Target, a multiubiquitin domain-containing protein from an unclassified Bradyrhizobium (possibly a single domain of it): MTNNDSRGSDHGDHGQQGPGGNEGSGGQGHDDQFTIVVNGRSKKWTKDKISYDELVALSGLPLPEGPNPGFTITYHNGPDHTDGTVVPGQSVKVRNGMIFNVTPTNQS

Starting nanobody, 116 residues numbered sequentially: QVQLQESGGGLVQAGGSLRLSCAASGNISGIRLMGWYRQAPGKEREFVAGIYEDLTFYADSVKGRFTISRDNAKNTVYLQMNSLKPEDTAVYYCAAFDFRVMRAYWGQGTQVTVSS

The predicted pose of the binder on its target:
Amino acid sequence: MTNNDSRGSDHGDHGQQGPGGNEGSGGQGHDDQFTIVVNGRSKKWTKDKISYDELVALSGLPLPEGPNPGFTITYHNGPDHTDGTVVPGQSVKVRNGMIFNVTPTNQS
Amino acid sequence: QVQLQESGGGLVQAGGSLRLSCAASGNISGIRLMGWYRQAPGKEREFVAGIYEDLTFYADSVKGRFTISRDNAKNTVYLQMNSLKPEDTAVYYCAAFDFRVMRAYWGQGTQVTVSS
């Protein structure tokens, strides 16, 4: 019995455009396959999945001080129009228009 | 322990350029996320630019003017700041994050002052 709970793939980015700036462009290139929102800011994302670490990086949040920083990551408008969370070590499949919120959590 | 040491701050005229450096030392093997933040007097510290592996990302206010890069051989991250404006005046802090232990590290800051 093989119990492989594989993590998503990790299972480049141009942030040139604000929200709503993409209409009127010709078709999609592979290097700009998705537009996602991270903490209210539109980001281009070209990979099929996005990881916890990548979301923390894109958030640009002030990194918390102290011995036990962490981040709570939630999303809306995910695959099959689902909402959910992303936990450390997890990747989730990206859908165009997916909305992520990355929030510091203090654990004492 | 990870220590971060910034350098390259100073006084520059508007329209000029400056390059900040952040050298990391200590137990740096788990450091994959590094970046720059800044704080102007009376304002909150704000994100400027970050680098995670090959992924770079910028605050809207600096995009197109600032470039972050990393030299892994020197364990150093750079912030090239071009077309500087008085609004860029702040103390610039280097930061690093270790996802394996969920720990952030900060430098002491370097002053950047842009005069008209």

The site comprised the target's helical residues Y52 to L58, the following loop through L63, and neighbouring strand residues. The binder's CDR loops covered the helix, with binder Y52 hydrogen-bonded to target D53. From the framework, binder Y37, F47 and W106 met the loop, and D60 formed a salt bridge with target R41. All structures and binding effects were computed rather than measured, and may be mistaken.

Predicted affinity after F97R, the first step, was greatly reduced. In the starting design, this CDR3 phenylalanine lay against target L63 and F71, whereas the arginine variant could not be placed reliably. A charge was probably costly to bury among these nonpolar side chains.

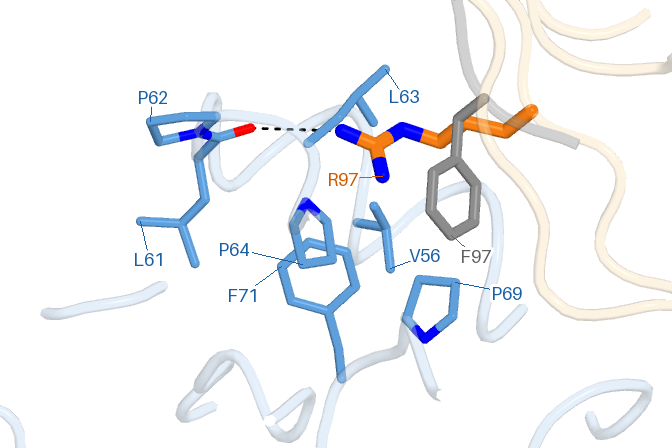
F97R near target V56, L63 and F71, with the old side chain gray, the new one orange and target residues blue. Here and below, any dashes link polar atoms that lie close in one sampled model; the discussion ignores those that don't recur across predictions.

Engineered into the running best, Y52Q+A104Y sharply loosened predicted binding. Binder Y52, in CDR2, had touched target D53, E54 and A57, and binder A104, in CDR3, had touched target L63. No dependable complex emerged. Either loss of the ring or crowding at position 104 could have been responsible.

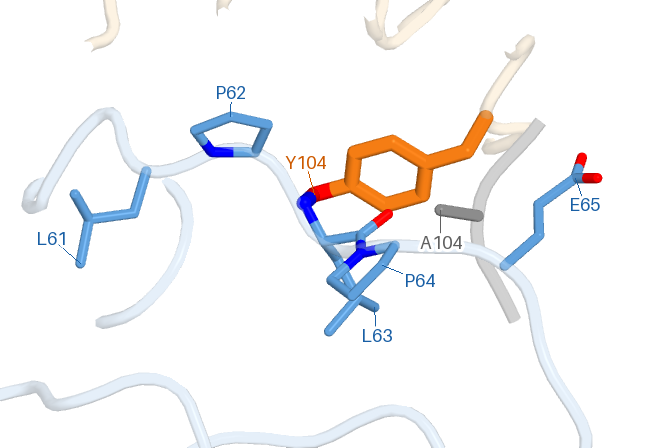
A104Y beside target L61 through E65.

Introduced alone, A104G gave a predicted affinity that was essentially conserved. Glycine gave up alanine's contact with target L63, suggesting that the methyl group contributed little. The edit was not kept.

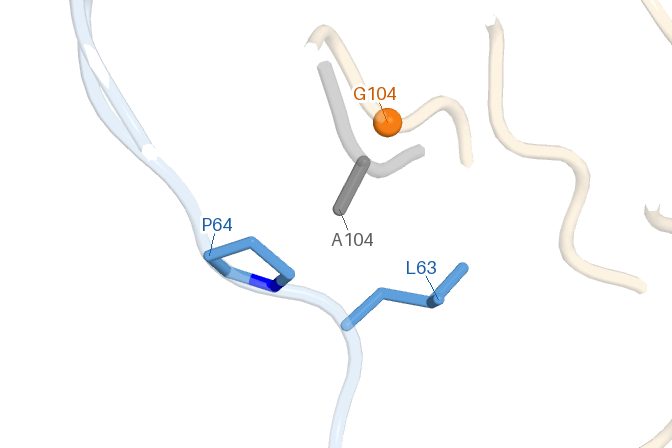
A104G beside target L63 and P64.

Computed affinity after F99P fell steeply. The CDR3 phenylalanine had rested on target Y52, D53 and V56, and with proline the binding mode became uncertain. Proline removes the aromatic surface and restricts the backbone, and either change may have disturbed the fit to the helix.

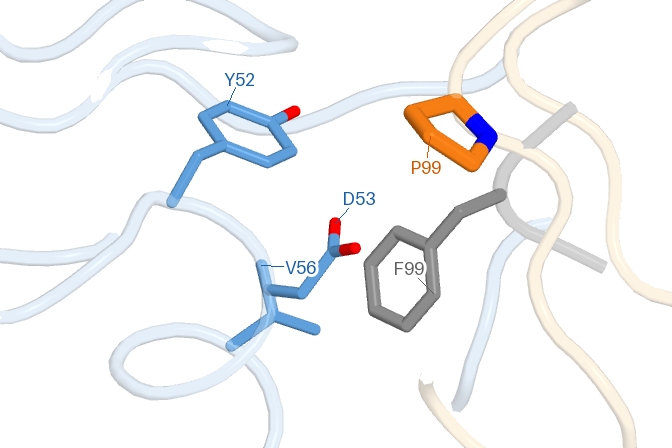
F99P with target Y52, D53 and V56.

The F97I edit tightened predicted binding and was carried forward. Isoleucine kept the contact with target L63 but not F71, and the binder shifted. Binder Y37 moved its hydrogen bond from the backbone of target L61 to that of G60, while binder M102 gained target L63 and binder W106 gained target P62. A smaller, still nonpolar residue may have let its neighbours settle against the loop.

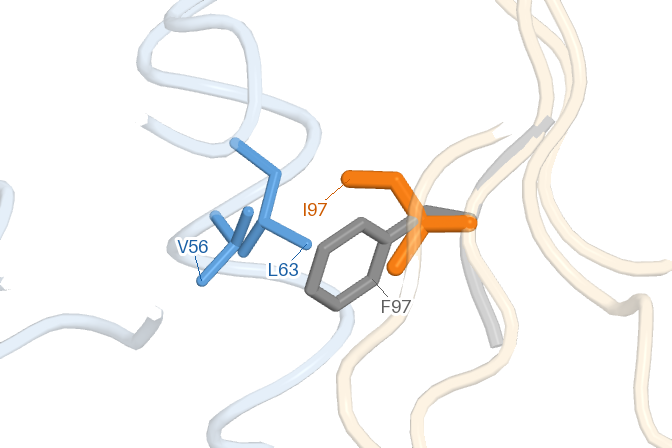
F97I with target V56 and L63, the old binder overlaid on the new pose.

Introduced into the new running best, Y52F+R103L gave a severely compromised predicted affinity. Phenylalanine lacks the hydroxyl with which binder Y52 presumably bonded to target D53, and binder R103, in CDR3, had only grazed target L63. The variant found no reliable orientation. The missing hydrogen bond was a plausible cause, but the edits were not separated.

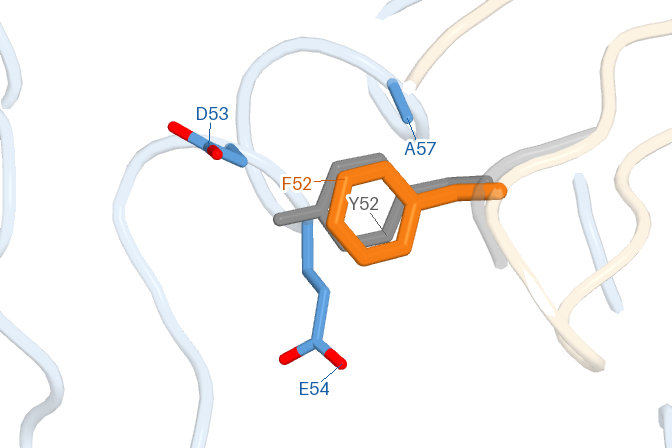
Y52F with target D53, E54 and A57, the variant overlaid on the earlier design's pose.

Modelled affinity after D54H+R103L was also much reduced, again without a dependable complex. Binder D54, in CDR2, had made no persistent target contact, so direct contacts explained little. The recurrence of R103L suggested that the arginine mattered, perhaps for loop shape, although this edit was never tested alone.

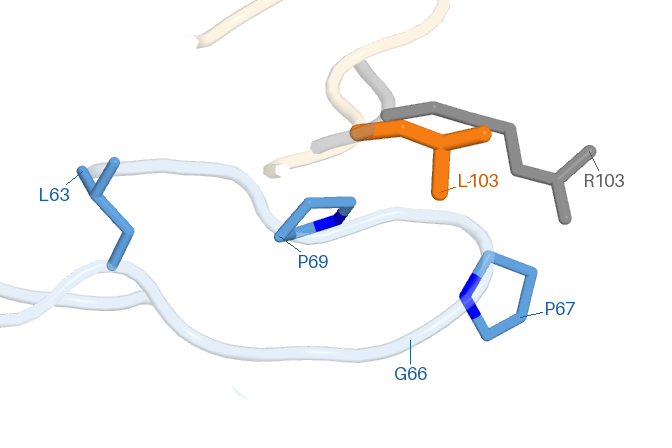
R103L near target L63, G66, P67 and P69.

Engineered into CDR3, M102Y greatly loosened predicted binding. Methionine had lain against target Y52, L63 and G70. Tyrosine, in a different binding orientation, touched target Y52 and P88 and hydrogen-bonded to target D53 and the G89 backbone. The new bonds apparently did not make up for the original fit, which may have been too confined for a rigid ring.

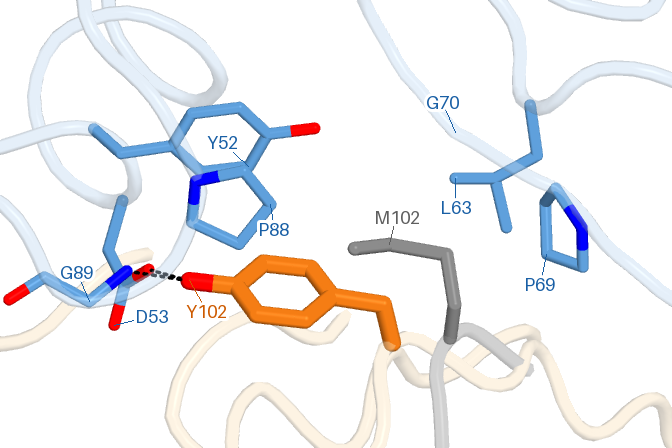
M102Y among target Y52, D53, L63, G70, P88 and G89.

With F99M, the binder's expected affinity was heavily compromised. Methionine retained target D53 and V56 but lost target Y52. As the binder shifted, its M102 reached target P69 and F71, and its W106 left target P62. Nonpolar character alone seemed insufficient here, with phenylalanine's flat ring probably fitting the helix better.

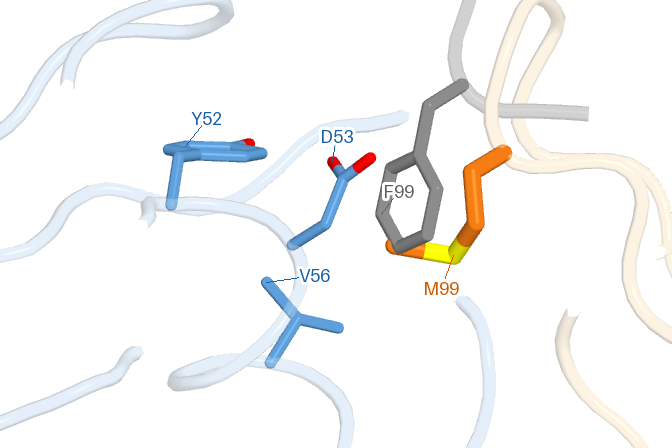
F99M with target Y52, D53 and V56.

Predicted affinity after M102L dropped sharply. The contacts of methionine with target Y52, L63 and G70 gave way to an uncertain binding mode. Since leucine is similarly nonpolar, this result and M102Y together pointed to shape: a slender, flexible chain probably fitted where a branch or ring did not.

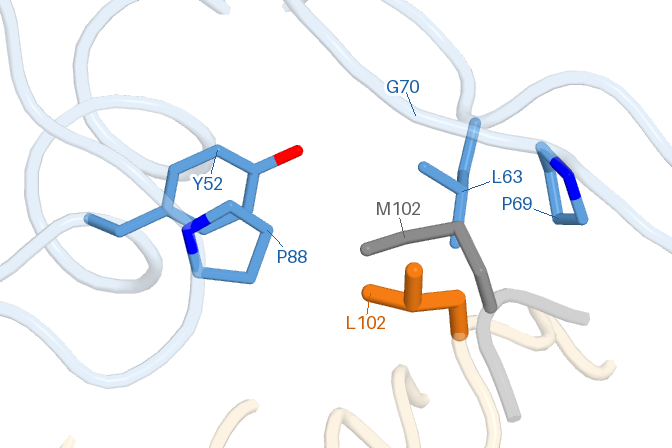
M102L among target Y52, L63, P69, G70 and P88.

Engineered into CDR1, G30N+M34Y tightened predicted binding, and both edits joined the running best. Neither position touched the target consistently before or after, although the binder moved somewhat. The contacts did not explain the gain, and neither edit could be credited individually.

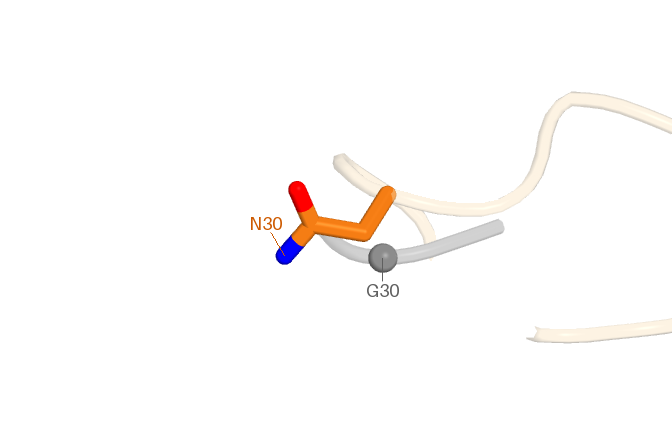
G30N, with no target residue close enough to be drawn.

Introduced together into CDR3, I97R+R100T gave a predicted affinity that was badly compromised. By this point binder I97 only brushed target L63, and binder R100 had no lasting contact. The variant could not be placed reliably, recalling the earlier arginine at position 97.

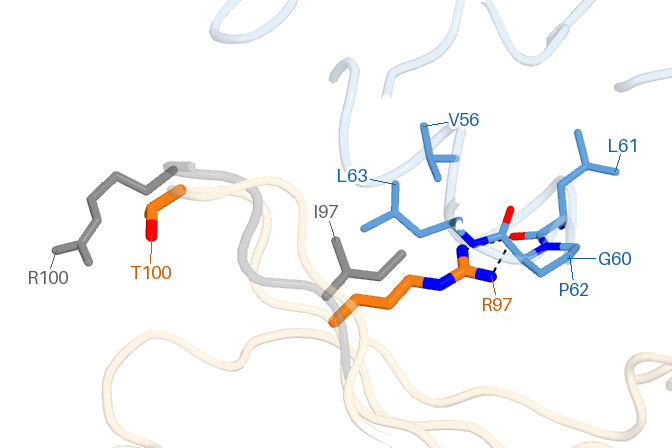
I97R+R100T near target V56 and G60 through L63.

Computed affinity after I97R alone was likewise far lower, with no trustworthy complex. This edit was therefore sufficient for a large loss. Although isoleucine made little direct contact, the space beside target L63 appeared unable to accommodate a long, charged side chain.

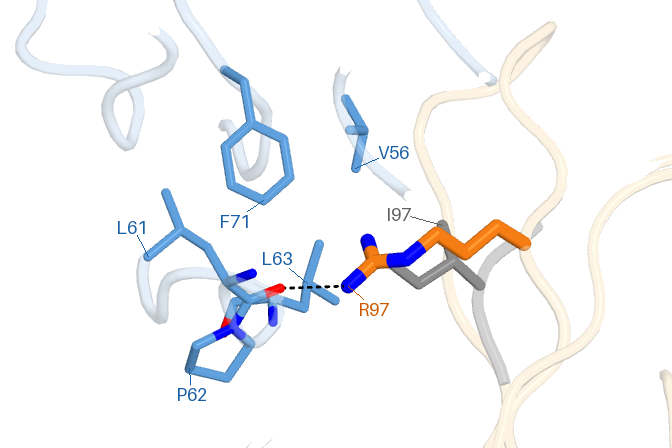
I97R near target V56, L61, P62, L63 and F71.

On its own, R100T roughly preserved predicted binding and was not retained. The binder shifted, but neither arginine nor threonine engaged the target steadily. This supported I97R as the source of the loss when the two were combined.

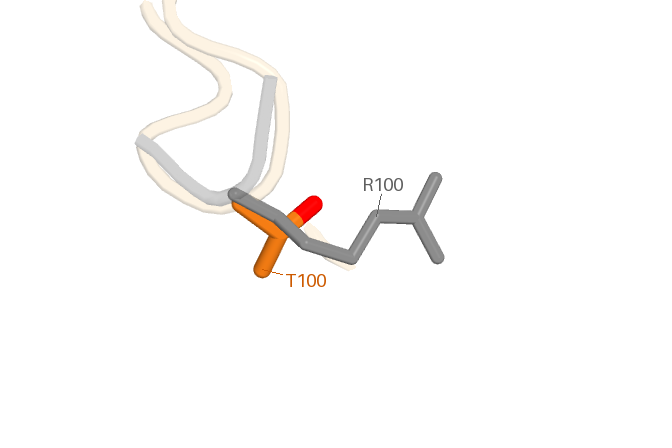
R100T, with no target residue near enough to be drawn.

Introduced into the running best, I97R+V101I gave a severely compromised modelled affinity and no reliable orientation. Binder V101, in CDR3, had made no consistent target contact. The arginine beside target L63 could account for the result, leaving the effect of V101I unknown.

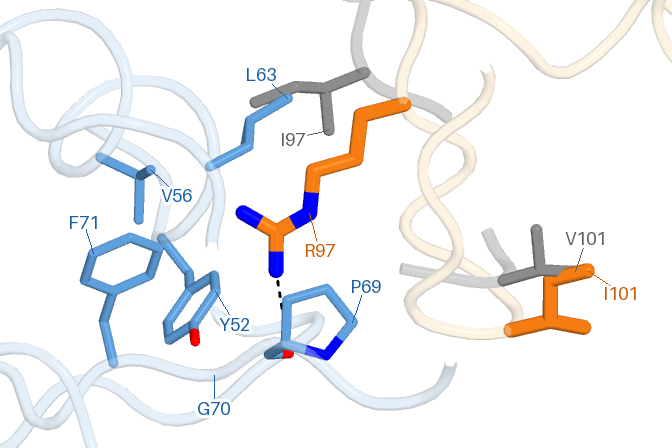
I97R+V101I near target Y52, V56, L63 and F71.

Predicted affinity after F57V improved, and the edit was carried forward. This CDR2 phenylalanine had touched target A57 and L58, whereas valine touched only L58, with a shift of the binder. A compact nonpolar group may have allowed CDR2 to sit more comfortably at the end of the helix.

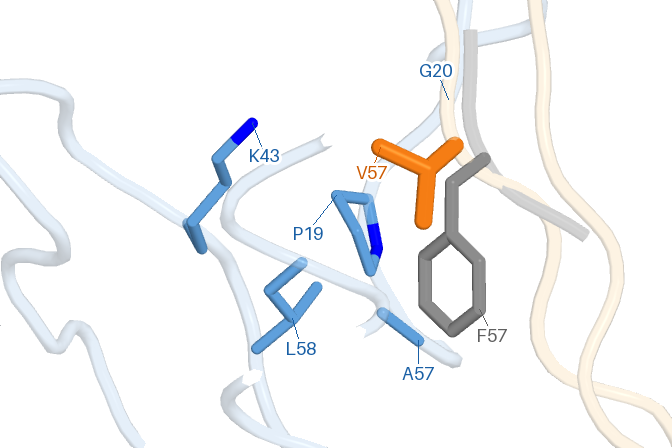
F57V near target K43, A57 and L58.

Engineered into this design, L33H+Y52K greatly loosened predicted binding and left the complex uncertain. Binder L33, in CDR1, had covered target A57, while binder Y52 had hydrogen-bonded to target D53 and lain against E54. Lysine might have been expected to suit these acidic residues, but it lacks the ring, and histidine placed a polar group at a nonpolar contact. Either edit could have caused the loss.

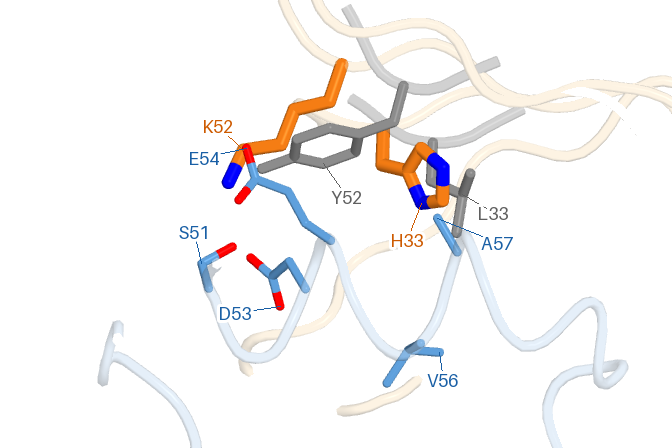
L33H+Y52K near target D53, E54, V56 and A57.

Introduced into the binder, Y58S+F99Y gave a predicted affinity that was strongly compromised. Binder position 58, in CDR2, had no steady target contact in either form. In a different binding orientation, binder Y99 kept target V56 but exchanged target Y52 and D53 for P64, F71 and a hydrogen bond to the P62 backbone. The added hydroxyl may have fitted poorly at the original spot, though an indirect effect of Y58S was not excluded.

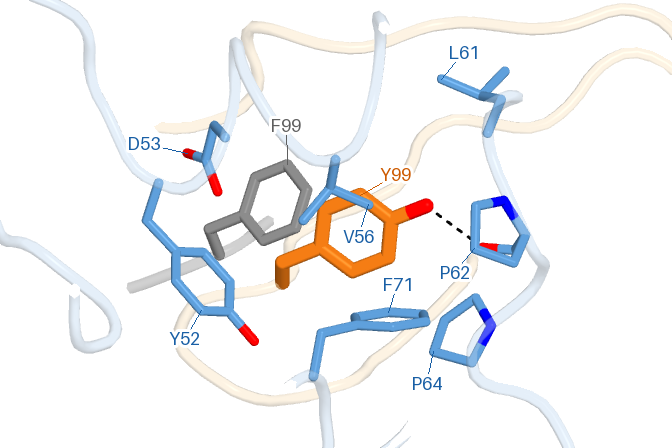
F99Y with target Y52, D53, V56, P62, P64 and F71, the old binder overlaid on the new pose.

The best design overall carried G30N+M34Y+F57V+F97I. It was predicted to bind far better than the start, with a confidently modelled interface.

Final sequence: QVQLQESGGGLVQAGGSLRLSCAASGNISNIRLYGWYRQAPGKEREFVAGIYEDLTVYADSVKGRFTISRDNAKNTVYLQMNSLKPEDTAVYYCAAIDFRVMRAYWGQGTQVTVSS

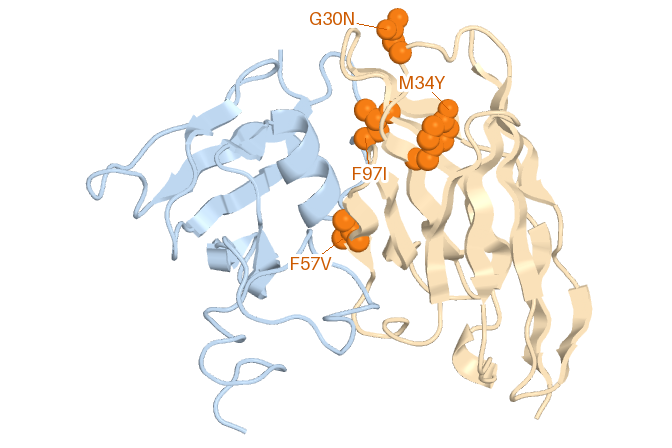
The whole final complex, with the target pale blue, the binder pale orange and side chains that differ from the start shown as orange spheres.

The predictions favored a largely nonpolar surface over the target's helix and adjoining loop, with shape mattering as much as chemistry. Binder position 99 was best served by phenylalanine against target Y52, D53 and V56, and position 102 by flexible methionine among target Y52, L63, G70 and P88. Tyrosine at binder position 52 supplied both a ring and a hydrogen bond to target D53. Every variant replacing it fared far worse, though each carried a second edit.

Around these residues, the modelled interface used binder L33 on target A57, L55 on target W45, E54 and L58, F47 on target G60, and W106 on target P62. Binder Y37 bonded to the target G60 backbone, and binder D60 paired with target R41. Of these supporting positions, only 33 was varied, and never alone.

Smaller branched nonpolar residues were favored over phenylalanine at binder positions 57 and 97, and N30 and Y34 were favored as a pair. Threonine at 100 and glycine at 104 were tolerated. The predictions argued against arginine at 97, proline or methionine at 99, and leucine or tyrosine at 102, and, less directly, against tyrosine at 99 and leucine at 103.